Designing a minibinder for ribonuclease PH

A cysteine flanked by two aspartates marks the middle of this site on ribonuclease PH, a tRNA-processing enzyme, here from Pseudomonadota. The three lie on a strand beside a largely nonpolar helical surface. All structures and outcomes below are model predictions, and none is an experimental measurement.

Target sequence: MIGRSLRSVVDLPALGEISITLDCDVLNADGGTRCASITGAWVALRLALGKLVAAHVLRQLPLRGQVAAVSCGLTEAGPVLDLDYAEDSAAAADTNFVLTADRRIVEIQATAEDAPFMEDSFTAMFDLARQGVSVLFDAQTAAVNAAEGH

Starting binder, 69 residues: GTVWFAVAPGYSVRFDSDTLRFDVRPISPAEYEEVAEDFEDVEDPGPELRVRQRTPESRARAEARRARR

The predicted pose of the binder on its target:
């Protein structure tokens, strides 16, 4: 799933015969690891591609933009981003959103726990997810700038 | 949640999803080789972009190897 999400924003033909390998490990598994992995892996990929451009191996950065992921749960108090383990256990629904900075959708997974949830609740979760990825896009940009901006 | 990545030729990237902080560090080819042997393909990759992850089995091997050092 990480690879599929990243490929959605990469101009793969532009890589030609170049192969990029990303090695991903989860150091703390308290939930949301797939979402965190997608968000982190984009930064790793962006930096790897940036080095190839700087070395004149690529003429330009073959990325269409940023991709990030958040989870959102439906609680009695409404939608909540990035539920911790206790909140996830009590949530009526659990969703994962993989979104791009230009407001396109890579993946949505949504599952009701016991009873179905209302369409309006889905809309509320999606609106919250869009706000959540905006923060992640800013963090990704800051991380890339810090690593390259010297 | 913390996620650690290594890329060739270049960077180790850590991301903490609780604080939204990244920690990016250059990684030498020798450091990369030492870390990389425990990663496995978890999906059928295309030739241009390959994403590898640790499995429970490969994580256990890495922990056992570190204990022997």
């Amino acid at each position: 799933m990480i690879g599929r999400s990243l490929r959605s924003v990469v101009d793969l033909p532009a890589l030609g015969e170049i192969s990029i390998t990303l090695d991903c490990d989860v150091l703390n598994a308290d939930g949301g690891t797939r979402c965190a992995s997608i968000t982190g892996a984009w930064v790793a990929l962006r930096l790897a591609l940036g080095k190839l451009v700087a070395a004149h191996v690529l003429r330009q950065l073959p990325l269409r933009g940023q991709v990030a992921a958040v989870s959102c749960g439906l609680t009695e108090a409404g939608p909540v981003l990035d539920l911790d383990y206790a909140e996830d256990s009590a949530a009526a629904a659990d969703t994962n959103f993989v979104l791009t900075a230009d407001r396109r959708i890579v993946e949505i997974q949504a599952t009701a726990e016991d009873a179905p949830f209302m369409e309006d609740s889905f809309t509320a979760m999606f609106d919250l997810a869009r706000q959540g990825v905006s923060v992640l896009f800013d963090a990704q940009t800051a991380a890339v700038n810090a690593a390259e901006g010297h | 949640g913390t996620v650690w990545f290594a890329v060739a030729p270049g960077y180790s990237v850590r991301f903490d999803s609780d604080t939204l902080r990244f920690d990016v560090r250059p990684i030498s080819p020798a450091e990369y080789e030492e870390v990389a042997e425990d990663f496995e393909d978890v999906e059928d990759p295309g030739p241009e972009l390959r994403v590898r992850q640790r499995t429970p089995e490969s994580r256990a091997r890495a922990e056992a190897r570190r204990a022997r050092r």

The binder's first and fourth strands make backbone hydrogen bonds with the target strand running from Ile20 to Asn28. Binder Phe5 sits in a hollow lined by target Cys24, Ser37, Gly40, Ala41 and Ala44, while the binder's middle strands cover the target's helices. Each round applies mutations to the binder, always starting from the best design so far.

Round 1. Do A6Q, L20V and F22L impair binding?

Result: Yes, binding is predicted to suffer, and the mutations are dropped. The variant cannot be placed reliably on the target. In the starting binder, Ala6 pairs with the backbone of target Asp23, Leu20 touches target Leu136, and Phe22 spans two target helices, including Gly40, Val43 and Ala143. Shrinking both hydrophobic residues may leave this surface underfilled, though A6Q could also contribute.

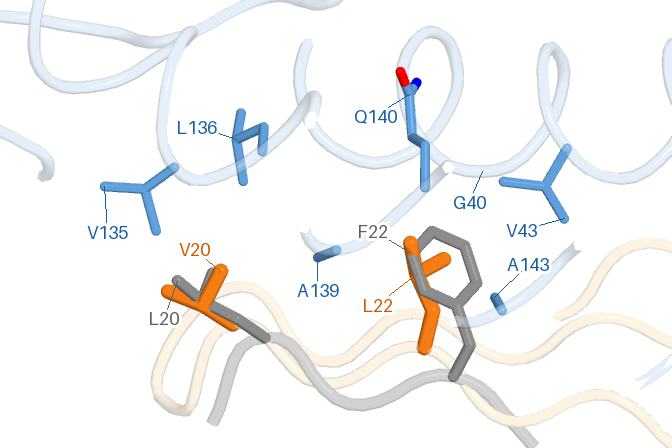
F22L and L20V near target Gly40, Val43, Leu136 and Ala143, with old side chains gray, new ones orange and target residues blue. The close-ups each come from a single predicted structure, whose polar contacts are dashed; only those that persist from model to model count as bonds in the text.

Round 2. Is the E43D, E48L, R54H variant an improvement on the best design so far?

Result: No, it is predicted to be roughly equal and is not kept. Binder Leu48 adds nonpolar contact with target Leu12 and Leu15, but binder His54 lacks the salt bridge that arginine made to target Asp25. In a binder loop, residue 43 moves its hydrogen bond from target Met1 to Ile2. Gain and loss may cancel.

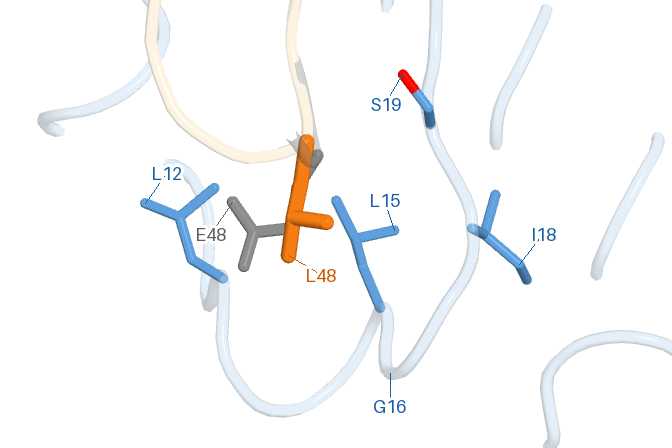
E48L beside target Leu12, Leu15 and Ser19.

Round 3. How do A6R, R14P and L49N affect the binder?

Result: The variant probably underperforms by a wide margin, so the starting design stays. No dependable binding position emerges. Binder Leu49 had nestled among target Leu6, Arg7, Ile20 and Leu22, a mostly greasy setting ill suited to asparagine. Binder Arg14 hardly reached the target, but proline could disrupt its strand, and arginine adds bulk at binder position 6. The causes cannot be separated.

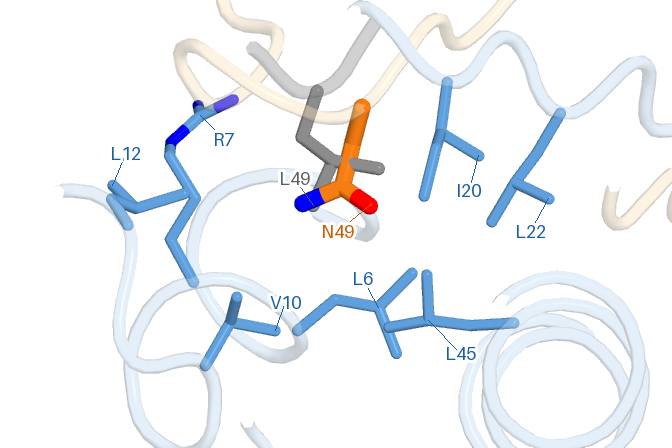
L49N, overlaid on the earlier design's pose, among target Leu6, Arg7, Ile20 and Leu22.

Round 4. Do V3N and F5T hurt binding?

Result: Yes, they are predicted to hurt and are discarded. Binder Val3 had touched target Ala36 and Ser37, and binder Phe5 had filled the hollow. Their polar replacements instead pair with the backbone of target Leu27 and Asp25, respectively. The first strand seems to have slipped, and the new pairing apparently does not repay the lost packing.

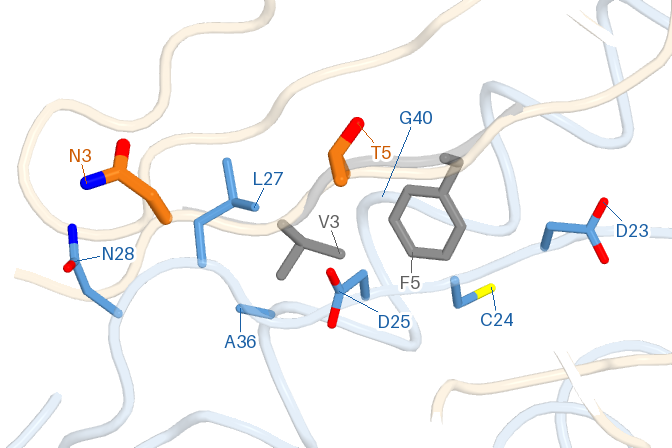
F5T and V3N near target Asp25, Leu27 and Ala36.

Round 5. Do F5Y, Y32L and R52M impair binding?

Result: Yes, predicted binding is impaired, and nothing carries forward. The model finds no convincing arrangement. Tyrosine at binder position 5 would bring a hydroxyl into the largely nonpolar hollow. The other mutations remove two partners of target Asp23: a hydrogen bond from binder Tyr32 and a salt bridge from binder Arg52. Either kind of change could be costly.

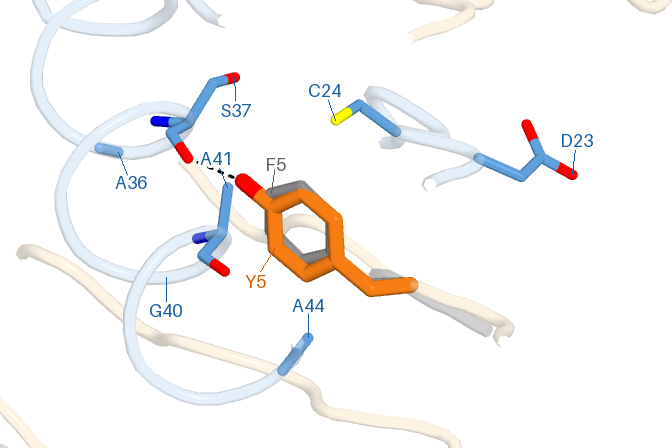
F5Y near target Cys24, Ser37, Gly40 and Ala44.

Round 6. Would A8R, F22Y and Q53F improve on the best design so far?

Result: No, they are a predicted step backward and are set aside. Here too the binding position is uncertain. Binder Ala8 and Gln53 only grazed the target, whereas binder Phe22 lay against Gly40, Val43, Ala139 and Ala143 of the target. That surface may have no place for a hydroxyl, although the mutation is not tested alone.

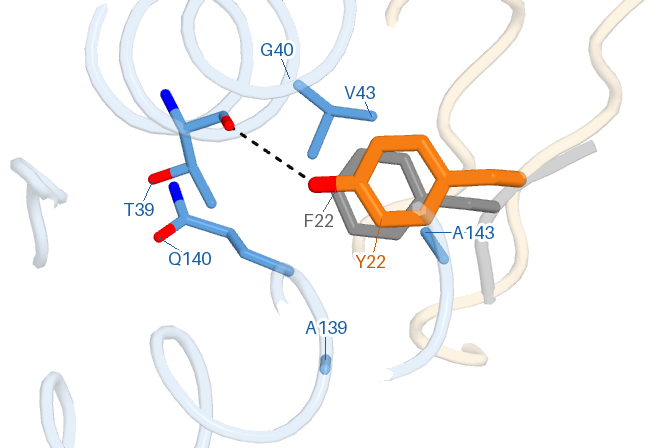
F22Y against target Gly40, Val43, Ala139 and Ala143.

Round 7. How does the E43V, R50E, V51I variant compare?

Result: It probably matches the best design so far, which stays. Binder Val43 loses the hydrogen bond to target Met1, while binder Glu50 gains one to target Thr21 and keeps its backbone pairing. Binder residue 51 exchanges contact with target Ile2 and Gly3 for Leu22. Backbone bonds need no particular side chain, which may explain why the charge reversal at binder position 50 is tolerated.

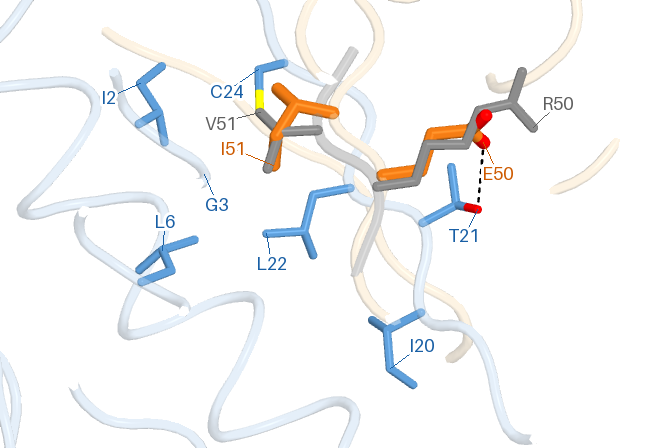
R50E and V51I near target Ile2, Thr21 and Leu22.

Round 8. Do W4F, G46N and Q53F hurt binding?

Result: No, they are predicted to help, and this becomes the best design so far. Binder Trp4 had paired with target Asp25 and leaned on Leu27. Its replacement, Phe4, enters the hollow at target Cys24, Ser37, Gly40 and Ala41. The first strand has shifted by one residue, so binder Phe5 now pairs with target Asp25 and binder Val7 with target Asp23.

Two previously marginal binder positions also engage, Asn46 with target Arg7 and Phe53 with target Ile2 and Cys24. The new alignment and added packing plausibly both help, but no single mutation can claim the gain.

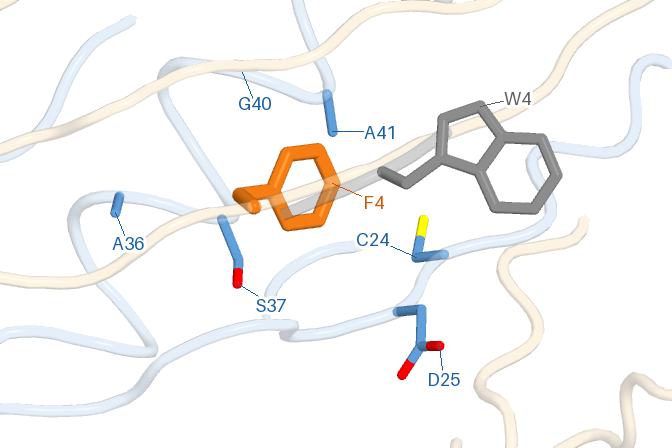
W4F, with the old binder overlaid on the new pose, near target Cys24, Asp25, Ser37 and Gly40.

Round 9. Do V7Y, P47H and E48I impair binding?

Result: No, predicted binding is left intact, but without a gain they are not kept. Binder Tyr7 retains the backbone pairing with target Asp23. Binder His47 trades a hydrogen bond to target Ser19 for contact with Arg7 and Leu12, and binder Ile48 extends from target Leu15 to Leu12 and Ser19. Losses at binder Thr2 and Val3 may offset the extra packing.

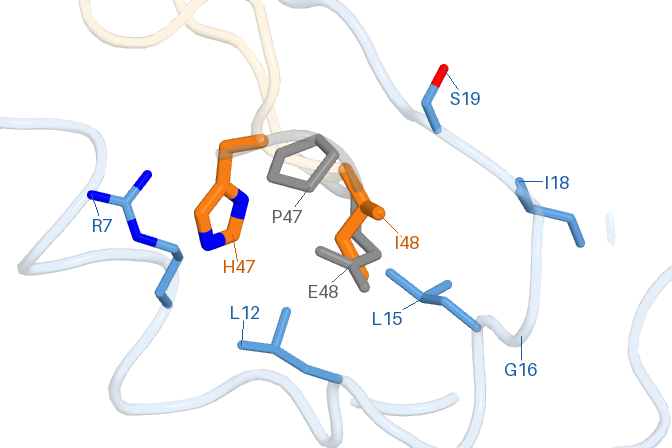
E48I and P47H near target Arg7, Leu12, Leu15 and Ser19.

Round 10. Is the F5R, A6V variant an improvement?

Result: No, the prediction is roughly equal, and the best design so far is unchanged. Binder position 5 now faces target Asp25, so arginine adds a salt bridge while preserving the backbone pairing and contact with target Leu27. Binder Val6 reaches beyond target Cys24 to Leu22, Ala41 and Ala44. These attractive contacts do not explain the flat outcome.

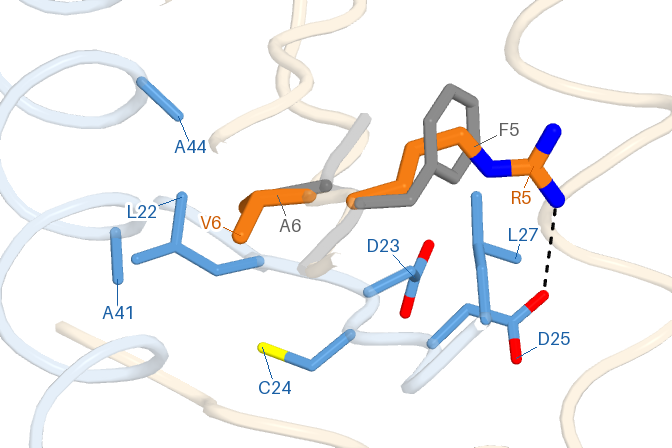
A6V and F5R near target Cys24, Asp25, Leu27 and Ala44.

Round 11. What effect do A6V and V7I have?

Result: The variant probably matches the best design so far and is not adopted. Binder Val6 touches target Leu22 and Ala44 as well as Cys24, and binder Ile7 pairs with target Asp23 just as valine did. With binder Phe4 already in the hollow, more packing nearby may add little.

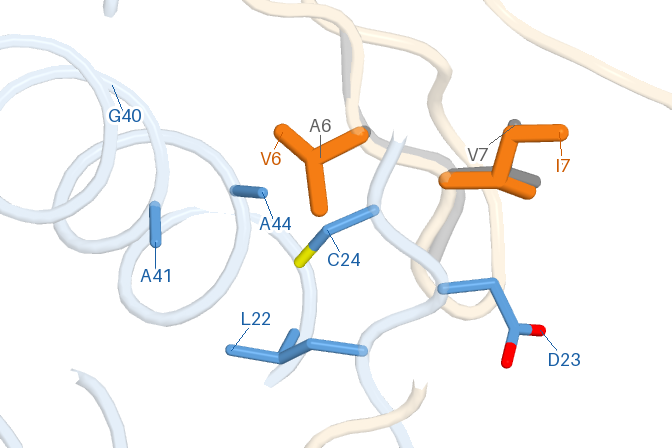
A6V and V7I near target Leu22, Asp23, Cys24 and Ala44.

Round 12. Do G1Y, F39K and R54Q hurt binding?

Result: Yes, the predicted damage is large, and they are dropped. Binder Tyr1 lodges against target Asn28, Thr33 and Ala36, while Gly1's pairing with target Asp30 and binder Thr2's hydrogen bonds disappear. Binder Gln54 gives up both arginine's salt bridge to target Asp25 and its backbone pairing with Cys24. Binder Lys39 supplies a new bridge to target Asp25, apparently too little to compensate for two loosened strand ends.

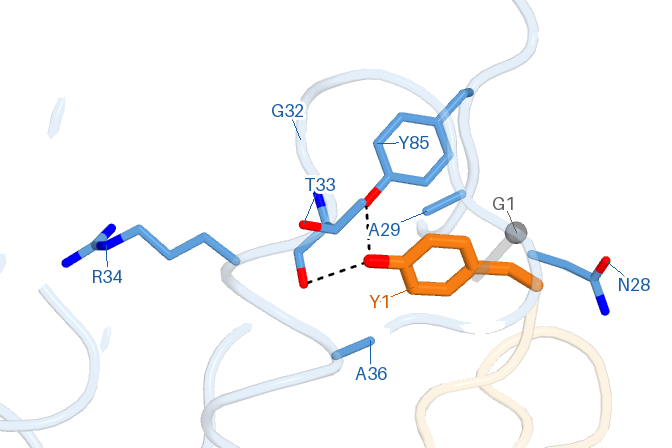
G1Y near target Asn28, Thr33 and Ala36.

Round 13. Do R52H and F53Y impair binding?

Result: Yes, binding is predicted to weaken, so neither is kept. Binder His52 preserves the backbone pairing but offers target Asp23 only a hydrogen bond in place of a salt bridge. Binder Tyr53 still touches target Ile2 but loses Cys24. Weaker charge pairing and a hydroxyl in a nonpolar spot are both plausible costs.

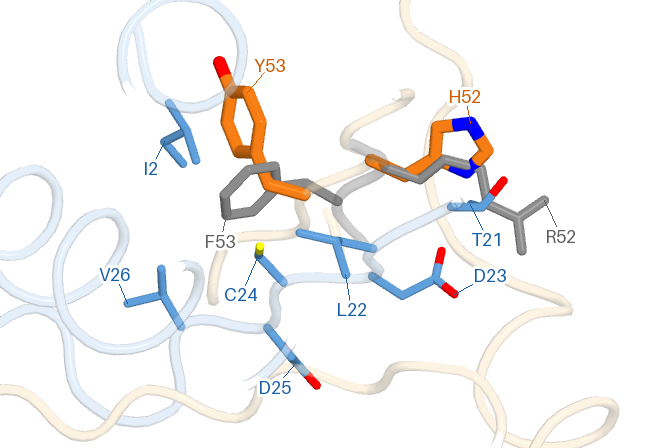
R52H and F53Y near target Ile2, Asp23 and Cys24.

Round 14. Would F4K, E43H and F53Y be an improvement?

Result: No, the model predicts a step backward, and they are discarded. Binder Lys4 abandons the hollow to pair with target Asp25 and touch Leu27, suggesting that the strand slides back rather than bury a charge. Binder His43 loses glutamate's hydrogen bonds to the target's first residues. Binder Tyr53 keeps its packing and gains a hydrogen bond to target Ile2, so its role is unclear.

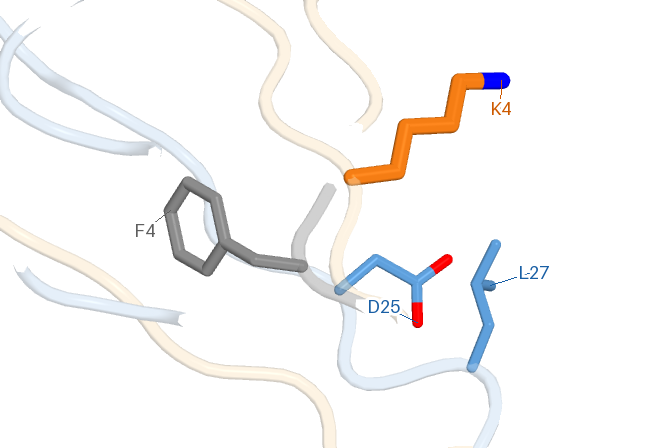
F4K, with the old binder overlaid on the new pose, beside target Asp25 and Leu27.

Round 15. How does the F4Y, A6L, R52Y variant fare?

Result: It probably underperforms badly and is not adopted. Its position on the target cannot be established. Binder Phe4 and Ala6 both lay against target Cys24, so enlarging them together may overcrowd the hollow. Tyrosine at binder position 52 also cannot reproduce the salt bridge to target Asp23.

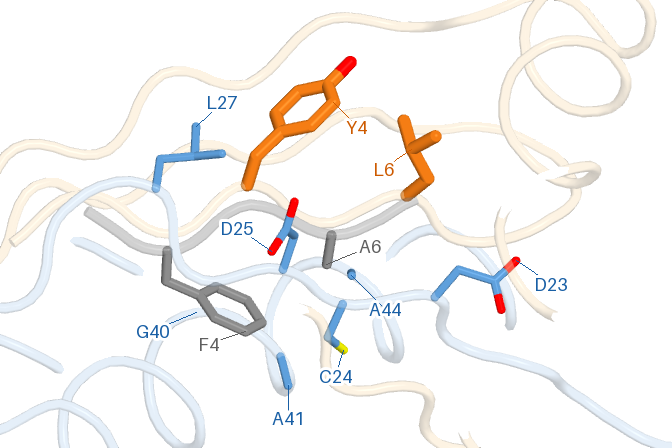
F4Y and A6L, overlaid on the earlier design's pose, near target Cys24, Gly40 and Ala44.

Round 16. Do E48A and L49N hurt binding?

Result: Yes, predicted binding declines, and both are dropped. Binder Ala48 loses its contact with target Leu15 and its backbone pairing with Ile20. Binder Asn49 leaves the pocket formed by target Leu6, Arg7, Ile20, Leu22 and Leu45, turning toward Leu12 and Leu15. Both variants containing L49N fare poorly, suggesting that this pocket needs a hydrophobic occupant.

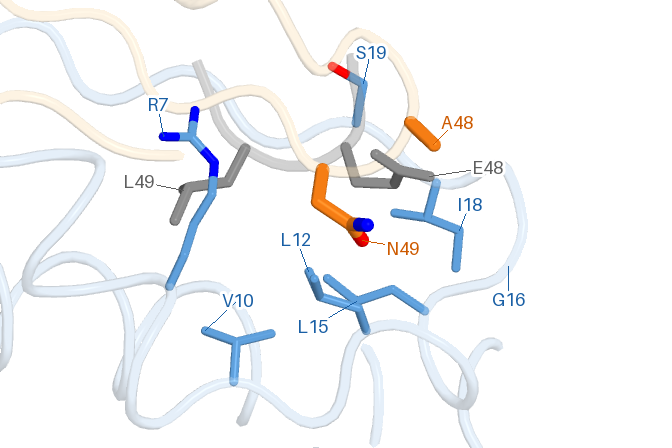
L49N and E48A near target Arg7, Leu12 and Leu15.

Round 17. Do F4V, A6V and V7I impair binding?

Result: No, they are predicted to improve it and give a new best design so far. Binder Val4 keeps contact with target Cys24 and Ser37 and adds Val26 and Ala36. Binder Val6 takes over target Gly40 and Ala41 from the former Phe4 and also reaches Ala44. Binder Ile7 keeps the pairing with target Asp23.

Round 11 differs only in lacking F4V, so that mutation makes the difference in this setting. Two compact, strand-favoring valines may share the hollow better than a ring and a valine.

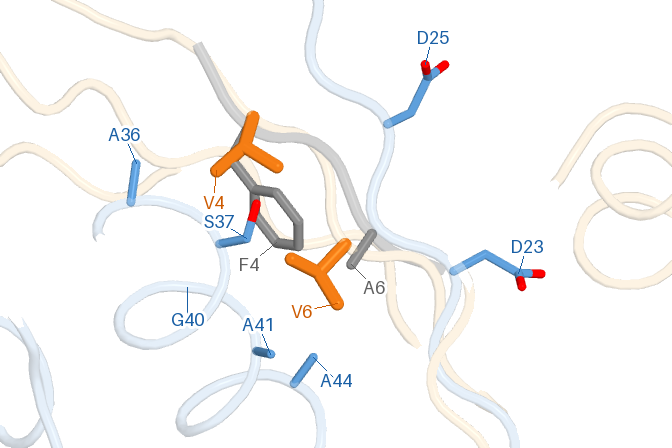
F4V and A6V near target Ala36, Ser37, Gly40, Ala41 and Ala44.

Round 18. Is the E48D, R50I variant an improvement?

Result: No, it is predicted to be about equal and is not kept. Binder residue 48 still pairs with target Ile20, and binder residue 50 still pairs with target Ile20 and Leu22 and touches Thr21. These positions seem to work mainly through their backbones.

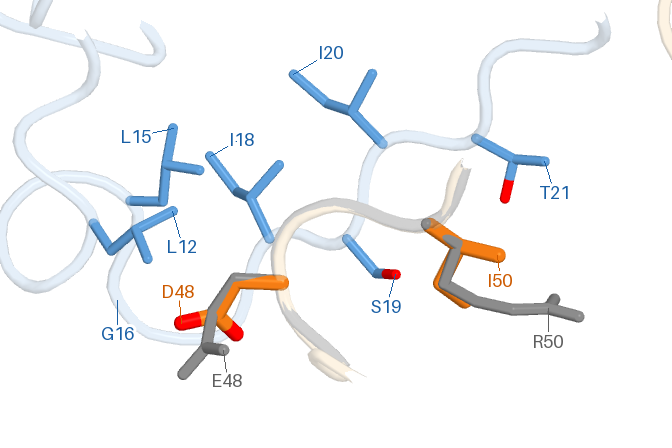
E48D and R50I near target Ser19, Ile20 and Thr21.

Round 19. How do F5R and E48T affect the binder?

Result: The variant probably outperforms the best design so far and replaces it. Binder Arg5 adds a salt bridge to target Asp25, keeping the backbone pairing and Leu27 contact that phenylalanine had. Binder Thr48 adds packing against target Leu12 and Leu15 while still pairing with Ile20. Similar contacts brought no net gain in rounds 2, 9 and 10, so the benefit may depend on the combination or on the valines now in the hollow.

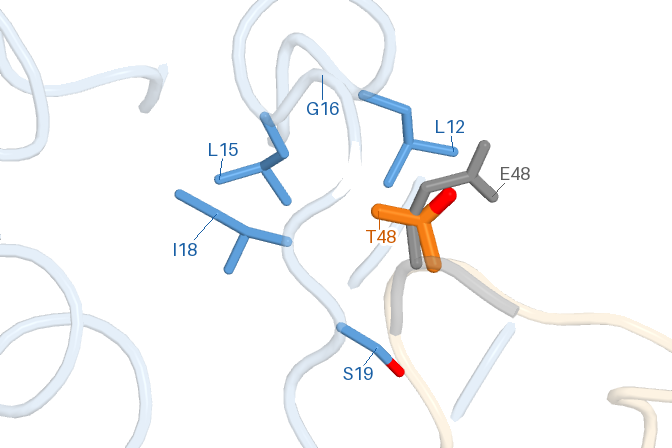
E48T beside target Leu12, Leu15 and Ser19.

The round 19 design is the best overall, with a confidently modelled interface and a predicted performance far above the start. Its net mutations are W4V, F5R, A6V, V7I, G46N, E48T and Q53F.

Final binder: GTVVRVIAPGYSVRFDSDTLRFDVRPISPAEYEEVAEDFEDVEDPNPTLRVRFRTPESRARAEARRARR

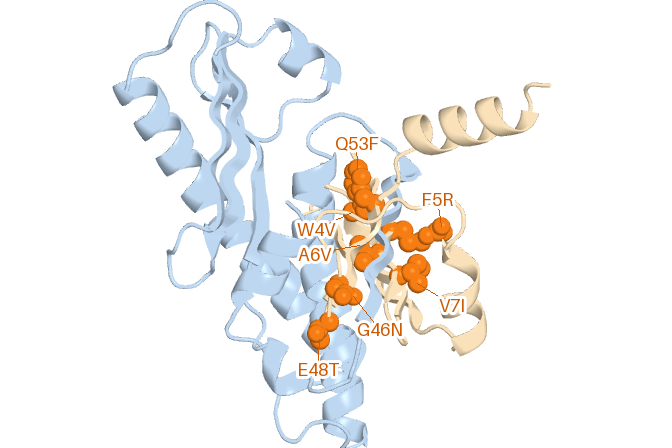
The whole final complex, with the target pale blue, the binder pale orange and side chains that differ from the start as orange spheres.

The predictions favor a binder whose first and fourth strands both pair with the target's Ile20 to Asn28 stretch. They favor valines at binder positions 4 and 6 for the hollow around target Cys24 and Gly40, leucine at 49 for the pocket at target Ile20 and Leu22, and phenylalanine at 53 near target Ile2. Binder Leu20 and Phe22 remain the preferred cover for the target's helices. The target's aspartates are best met by positive charges, with binder Arg52 at Asp23 and binder Arg5, Arg54 and Arg59 at Asp25. Binder positions 7, 48 and 50 accept varied side chains as long as their backbone pairing survives.

Although mostly inferred from combined mutations, the predictions argue against charge or excess bulk in the hollow, a polar residue at binder position 49, tyrosine in place of the packed phenylalanines, loss of binder Arg52, and changes that loosen the ends of the paired strands.